# Minibinder variants against a Rhizobium GNAT family N-acetyltransferase

The target was a GNAT family N-acetyltransferase from an unclassified Rhizobium.

Target sequence: MWSRLGDLRRANAADIEEIMDIERQPDYDRLVGRWTRIEHERNLARPGYVYLVHDDAEGRPVAFFALSGLGNHDGDAMMNRMILRHPGRGLGSRLLPRVMRLVFEGFGARKFWLRVAPYNERAIRLYRHCGFQDEKLLPKAGRRPDGEQIDLLLMSIDWEAWDEQENAATS

Starting binder: SRKKIKREIRQVRRRLEFTDEAIEEIRADLKRSNSASDRADLAYALSMKSELKRELKRLLKLLKKAR

Co-folded model of the target and the binder:
């Protein structure tokens, strides 16, 4: 299992407290769930589940990605979480393409999926810019930190679309 | 079909390039620290490269038969 790719490294148990702090920022109150320490520890131990972080110049995690389904025979990979300490500052647009490269080229995924709150316009703009397309609305598929169920937008990109994007970027 | 085989070959070749870049990076890291994590990453990457080279050979043979 890959431990580092450029600016991204695999998280370990020592990173969990910082990851939980980012999840609990006011910026994410209505946007992402809040996993417990035990849930994070369980995820870190699961085969095909990968935590990636980006550290600032002082070595502090400022971006976190939770990926699952890596290396499975179906070829379906999922981004279960993407959170930034300072959203809206361009870091997501720099890092997400590198995560996509790991997913498609490192793990051989055929399709990369995510779910996002339909009102999370900033995230959706980023995902569309990176080539993700809307698949469908999933009724009551998400839960806010306050416990309210919400619909989630399912988005995806397949390997062929990724391949075309990469060829166009290098021509 | 030939079209599908060619697509699979493209994917395998890109994965080989990614794997070779990763091996270079891991070997550079090993020179500095020789950690158990880096040794495990290298073993994984070398195993992946071997699997991808085998798959590429298989696909190239299939492409020849499809002519």
């Amino acid at each position: 299992m890959w431990s580092r790719l450029g600016d991204l490294r695999r998280a370990n148990a020592a990173d969990i407290e910082e990851i939980m702090d980012i999840e609990r920022q006011p910026d994410y109150d209505r946007l992402v769930g809040r996993w417990t320490r035990i849930e994070h520890e369980r995820n870190l131990a699961r085969p095909g589940y990968v935590y990636l972080v980006h550290d600032d110049a002082e070595g502090r995690p400022v971006a976190f990605f939770a990926l699952s389904g890596l290396g499975n025979h179906d070829g379906d990979a999922m981004m279960n979480r993407m959170i930034l300490r300072h959203p809206g500052r361009g870091l997501g647009s720099r890092l997400l393409p590198r995560v996509m490269r790991l997913v498609f080229e490192g793990f051989g995924a055929r399709k990369f999926w995510l779910r996002v709150a339909p009102y999370n316009e900033r995230a959706i703009r980023l995902y569309r810019h990176c080539g993700f397309q809307d698949e469908k609305l999933l009724p009551k598929a998400g839960r806010r930190p306050d416990g309210e169920q919400i619909d989630l937008l399912l988005m995806s990109i397949d390997w062929e679309a990724w391949d075309e994007q990469e060829n166009a970027a290098t021509s | 079909s030939r079209k599908k085989i060619k697509r699979e070959i493209r994917q395998v070749r890109r994965r080989l390039e990614f794997t070779d870049e990763a091996i270079e990076e891991i070997r550079a890291d090993l020179k500095r620290s020789n950690s158990a994590s880096d040794r495990a990453d290298l073993a994984y990457a070398l195993s992946m490269k071997s699997e991808l080279k085998r798959e590429l050979k298989r696909l190239l043979k299939l492409l020849k038969k499809a002519r």

All structures and binding effects were computed, not measured.

## F18A and A22V

In the binder's first helix, F18 lay against target W2, L5, R101, L102, E105 and G106, and A22 against W2. Relative to the baseline, initially the starting binder, F18A with A22V greatly weakened the predicted association. No reliable pose emerged. Losing the ring probably emptied a hydrophobic patch, though valine may also have crowded W2.

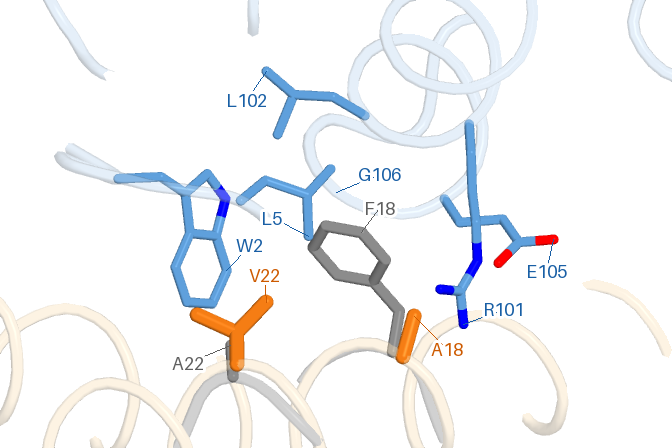
F18A and A22V laid onto the baseline pose near target W2, L5 and L102, with old side chains gray, new ones orange and target residues blue. The close-ups each come from a single predicted structure, whose polar contacts are dashed; a bond that most other predictions lack is treated as absent in the text.

## R15E

Binder R15, in the first helix, hydrogen-bonded to the backbone of target E105 and G106 and contacted G108. The binder bearing R15E fell far below the baseline in predicted binding and could not be placed with confidence. Glutamate cannot donate those bonds and may have been repelled by E105.

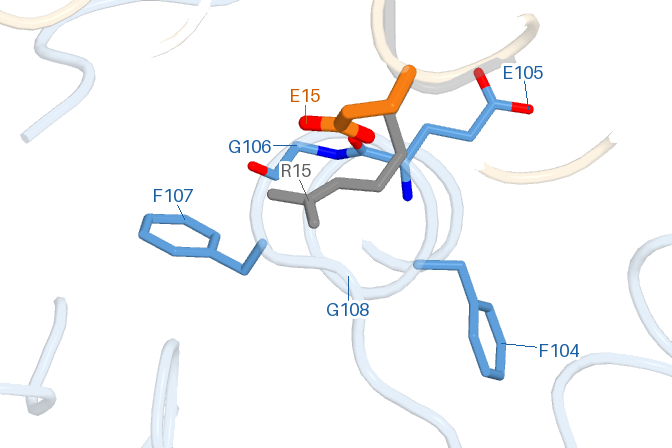
R15E laid onto the baseline pose beside target E105, G106 and G108.

## R14N

Neighboring binder residue R14 formed salt bridges with target E105 and D163. The predicted consequence of R14N was much weaker binding. The complex was left uncertain, probably because short, neutral asparagine could not bridge these acids.

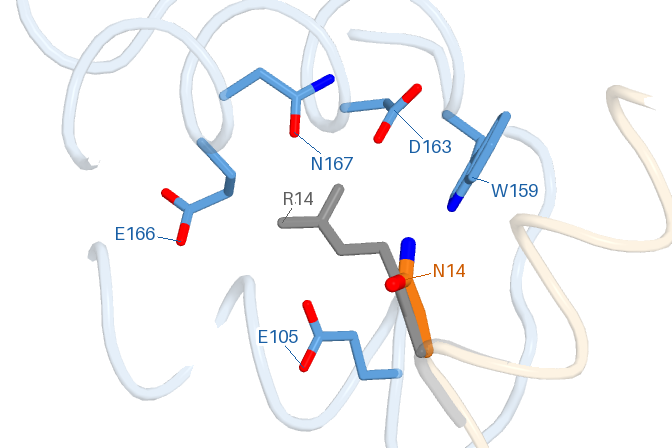
R14N laid onto the baseline pose near target E105 and D163.

## R15S and E21D

This variant changed binder R15, which bonded to the target backbone, and E21, which paired with target R101. With R15S and E21D in place, the modelled binder appeared far inferior to the baseline. No dependable pose was found. Both shorter side chains may have fallen short of their partners, but their effects were not separated.

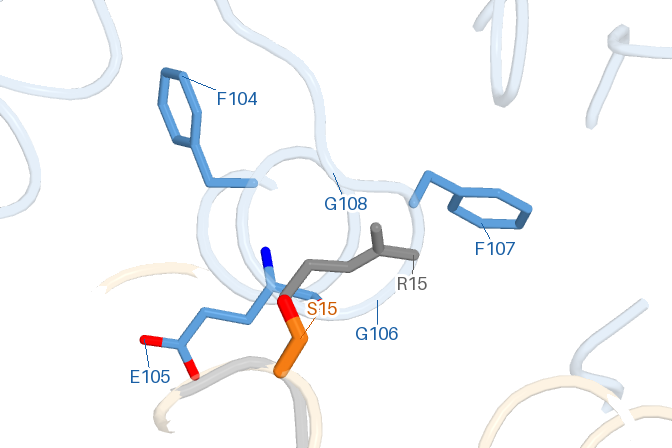
R15S laid onto the baseline pose beside target E105, G106 and G108.

## E25M and A45K

Binder E25 grazed target R4, L5 and G6, while A45, in the second helix, rested on W2. For the E25M and A45K variant, binding was expected to be weaker than the baseline's. The binder adopted a different pose, with M25 against target H86 and R89 and K45 paired with target D27. Lysine may have fitted poorly against W2, but neither change was tested alone.

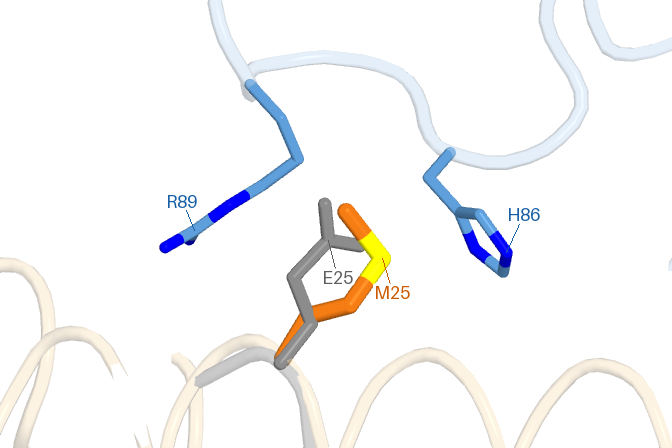
E25M near target H86 and R89, with the old binder laid onto the new pose.

## F18M

Binder F18 spanned the target's N-terminal loop and the helix carrying L102. Recognition of the target was predicted to deteriorate sharply with F18M. No credible pose remained. Methionine is also hydrophobic, so the patch probably required the broad, rigid ring.

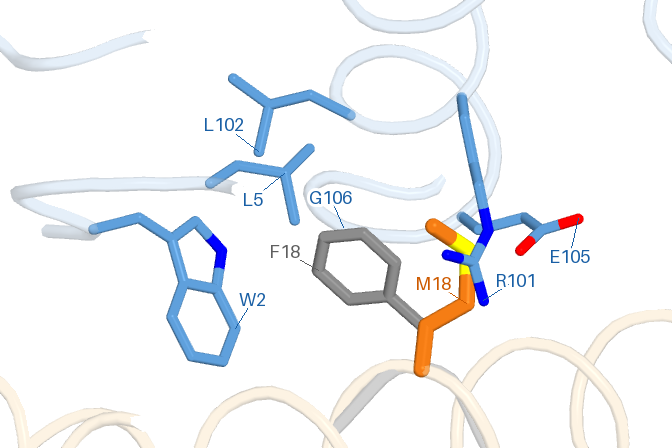
F18M laid onto the baseline pose among target W2, L5, R101, L102, E105 and G106.

## R7L

Binder R7, early in the first helix, formed a salt bridge with target E160. Relative to the baseline, R7L strengthened the predicted association. Leucine lay against target W159 and E160, and binder Q11 gained a hydrogen bond to the backbone of target F104. Nonpolar contact apparently served better than an exposed ion pair. This variant became the baseline.

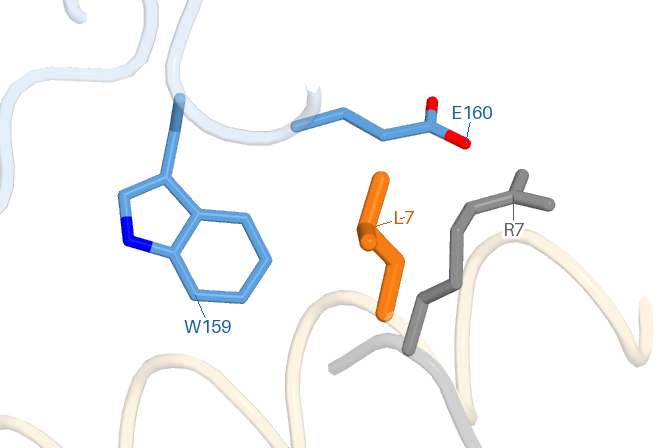
R7L beside target W159 and E160.

## D29E

Binder D29, late in the first helix, paired with target R4. The binder bearing D29E was predicted to perform like the baseline. Glutamate retained the salt bridge, suggesting that either length sufficed. The change was not kept.

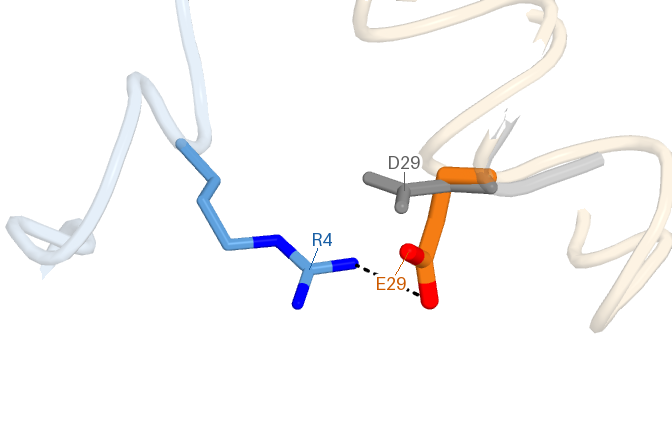
D29E beside target R4.

## R14H and D29F

Binder R14 bridged target E105 and D163 and now also touched W159, while D29 paired with target R4. The computed consequence of R14H with D29F was greatly weakened binding. No trustworthy pose was obtained. Histidine, short and mostly neutral, plausibly shared asparagine's shortcomings, although D29F may have contributed.

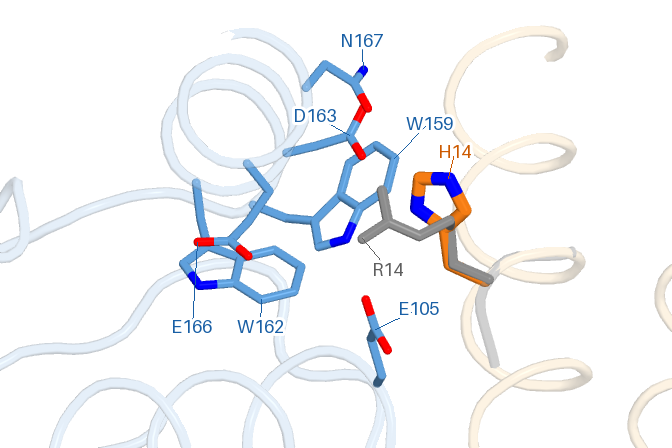
R14H laid onto the baseline pose near target E105, W159 and D163.

## R15K

Binder R15 met the backbone of target E105 and G106 at the end of a helix. With R15K in place, the modelled binder appeared to underperform the baseline by a wide margin. Lysine only brushed target E105, F107 and G108, and binder Q11 lost its hydrogen bonds to the backbone of target F104 and A109. Positive charge was apparently insufficient without arginine's reach and flat array of hydrogen-bond donors.

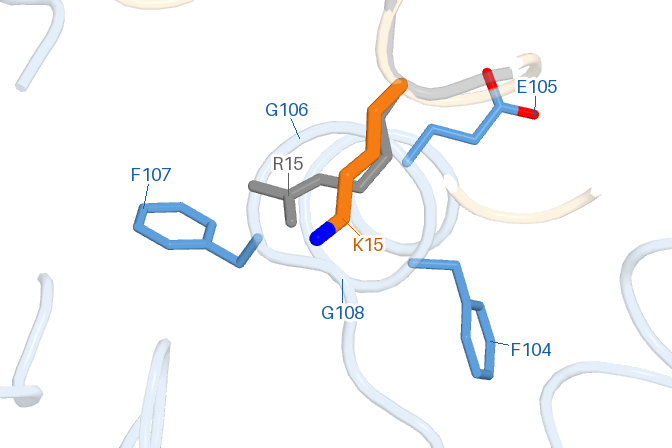
R15K beside target E105, G106, F107 and G108.

## R15P and F18A

Binder R15 and F18 both contacted target E105 and G106, with F18 extending to W2 and L5. For the R15P and F18A variant, binding was expected to be far weaker than the baseline's. Its placement was unresolved. Both side chains had already proved sensitive to replacement, and proline may also have distorted the helix.

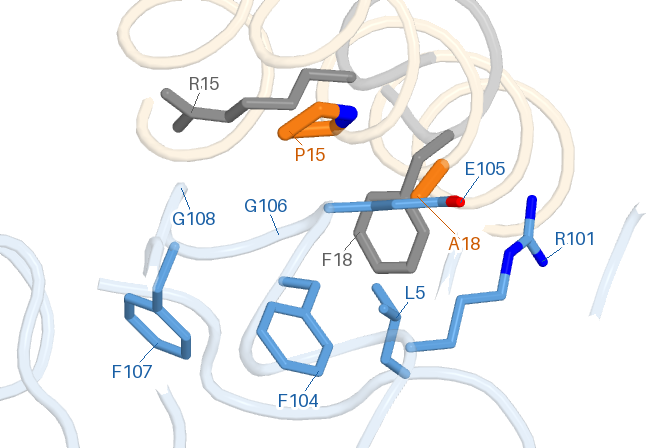
F18A and R15P laid onto the baseline pose near target L5, R101, E105 and G106.

## L7V

Binder L7 lay against target W159 and E160. Recognition was predicted to continue essentially unaltered with L7V. Valine kept these contacts, suggesting that a smaller nonpolar group sufficed. The bond from binder Q11 to target F104 disappeared at no evident cost. Leucine was retained.

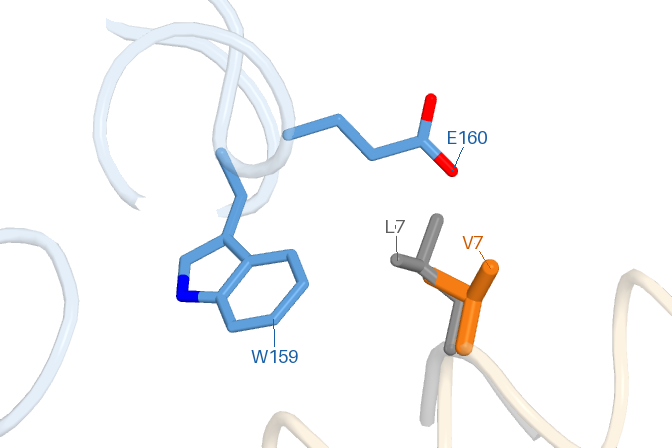
L7V beside target W159 and E160.

## Q11F and D29A

Binder Q11 hydrogen-bonded to the backbone of target F104 and A109 and touched W159, while D29 paired with target R4. Relative to the baseline, Q11F with D29A strengthened the predicted association. F11 settled against target G108, R110 and W159, A29 made no lasting contact, and binder L7 lost touch with W159. Burial of the ring may have outweighed the lost polar bonds, but neither change was isolated. Both entered the baseline.

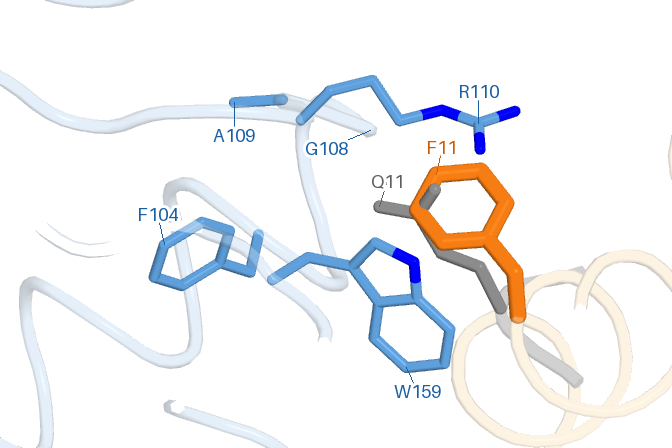
Q11F among target F104, G108, A109, R110 and W159.

## N34D and A45G

Binder N34, in the loop between the helices, had no persistent target contact, while A45 rested on target W2. The binder bearing N34D and A45G was predicted to perform like the baseline. D34 remained free of the target and G45 scarcely reached W2, suggesting that the alanine methyl contributed little. Neither change was kept.

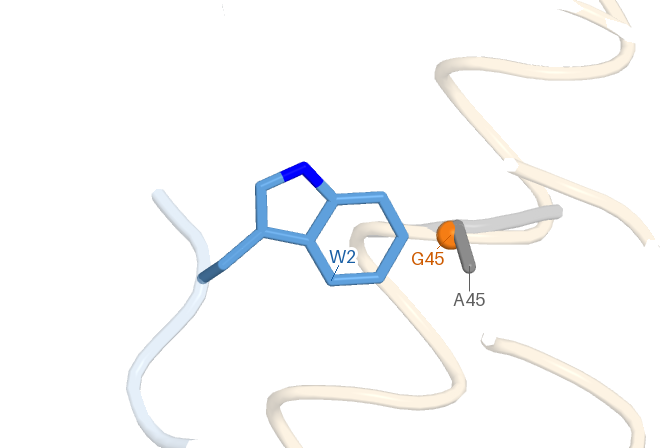
A45G beside target W2.

## L7M

Binder L7 now touched only target E160. The predicted consequence of L7M was preserved binding. Methionine reached W159 as well, without evident benefit, consistent with a site tolerant of several nonpolar shapes. The baseline kept leucine.

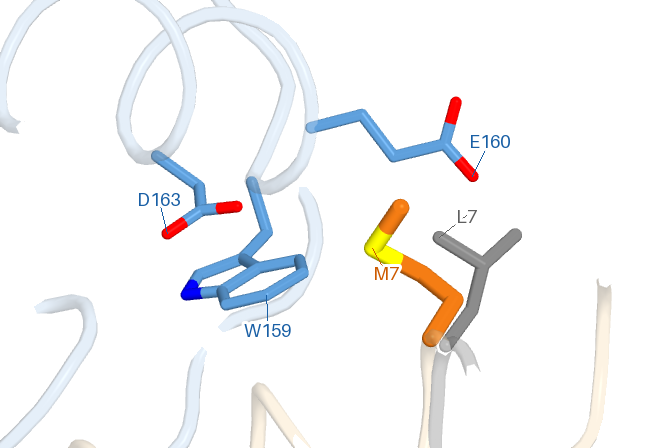
L7M near target W159, E160 and D163.

## D38T

Binder D38, in the second helix, had no stable target contact. With D38T in place, the modelled binder appeared to match the baseline. Threonine likewise made none, probably explaining the tolerance, and a new contact between binder I26 and target W2 brought no clear gain. The change was not adopted.

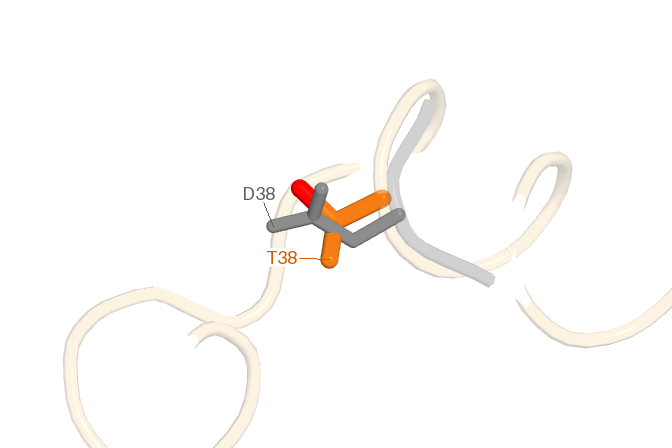
D38T, with no target residue close enough to be drawn.

## N34D

Binder loop residue N34, which had no lasting target partner, was changed alone. For the N34D variant, binding was expected to be on par with the baseline's. Aspartate also found no partner, and binder L7 lost its contact with target E160 without apparent penalty. The baseline was unchanged.

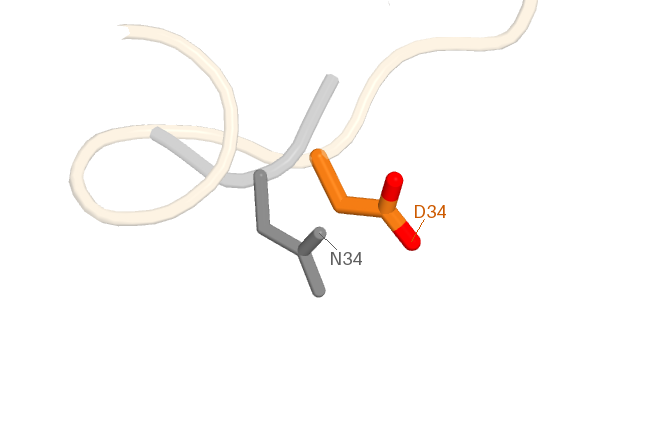
N34D, with no target residue near enough to be shown.

## Final design and target preferences

The best design carried R7L, Q11F and D29A. It was predicted to bind better than the starting binder, through a confidently modelled interface.

Final binder: SRKKIKLEIRFVRRRLEFTDEAIEEIRAALKRSNSASDRADLAYALSMKSELKRELKRLLKLLKKAR

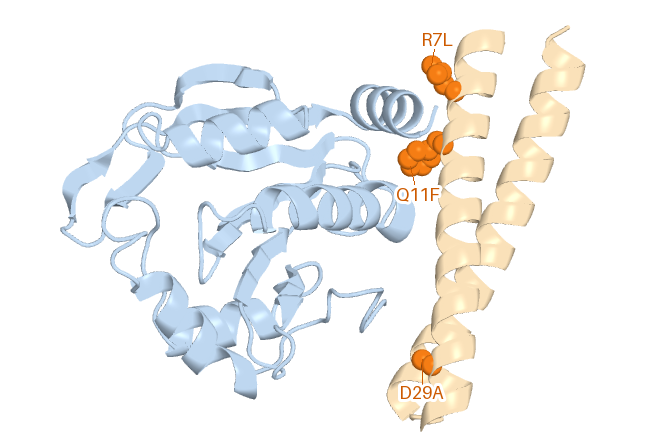
The final complex, with the target pale blue, the binder pale orange and side chains differing from the start as orange spheres.

The predictions favored a first helix carrying R14 to bridge target E105 and D163, R15 to bond to the backbone of target E105 and G106, and F18 to cover the patch around target W2, L5 and L102. They also favored a nonpolar residue at binder position 7, where leucine, valine and methionine were comparable, and phenylalanine at 11 against target R110 and W159, a change tested only alongside D29A.

Supporting salt bridges joined binder E8, R10 and E21 to target R110, D163 and R101, respectively. Binder A22, E25, D41, Y44 and A45 engaged the target's N-terminal loop, though their individual importance was not established. The salt bridge at binder position 29 appeared dispensable, and positions 34 and 38 tolerated the changes tried.

Above all, the predictions argued against replacing binder R14, R15 or F18, even with lysine at 15 or methionine at 18, and against the E25M and A45K combination that shifted the pose.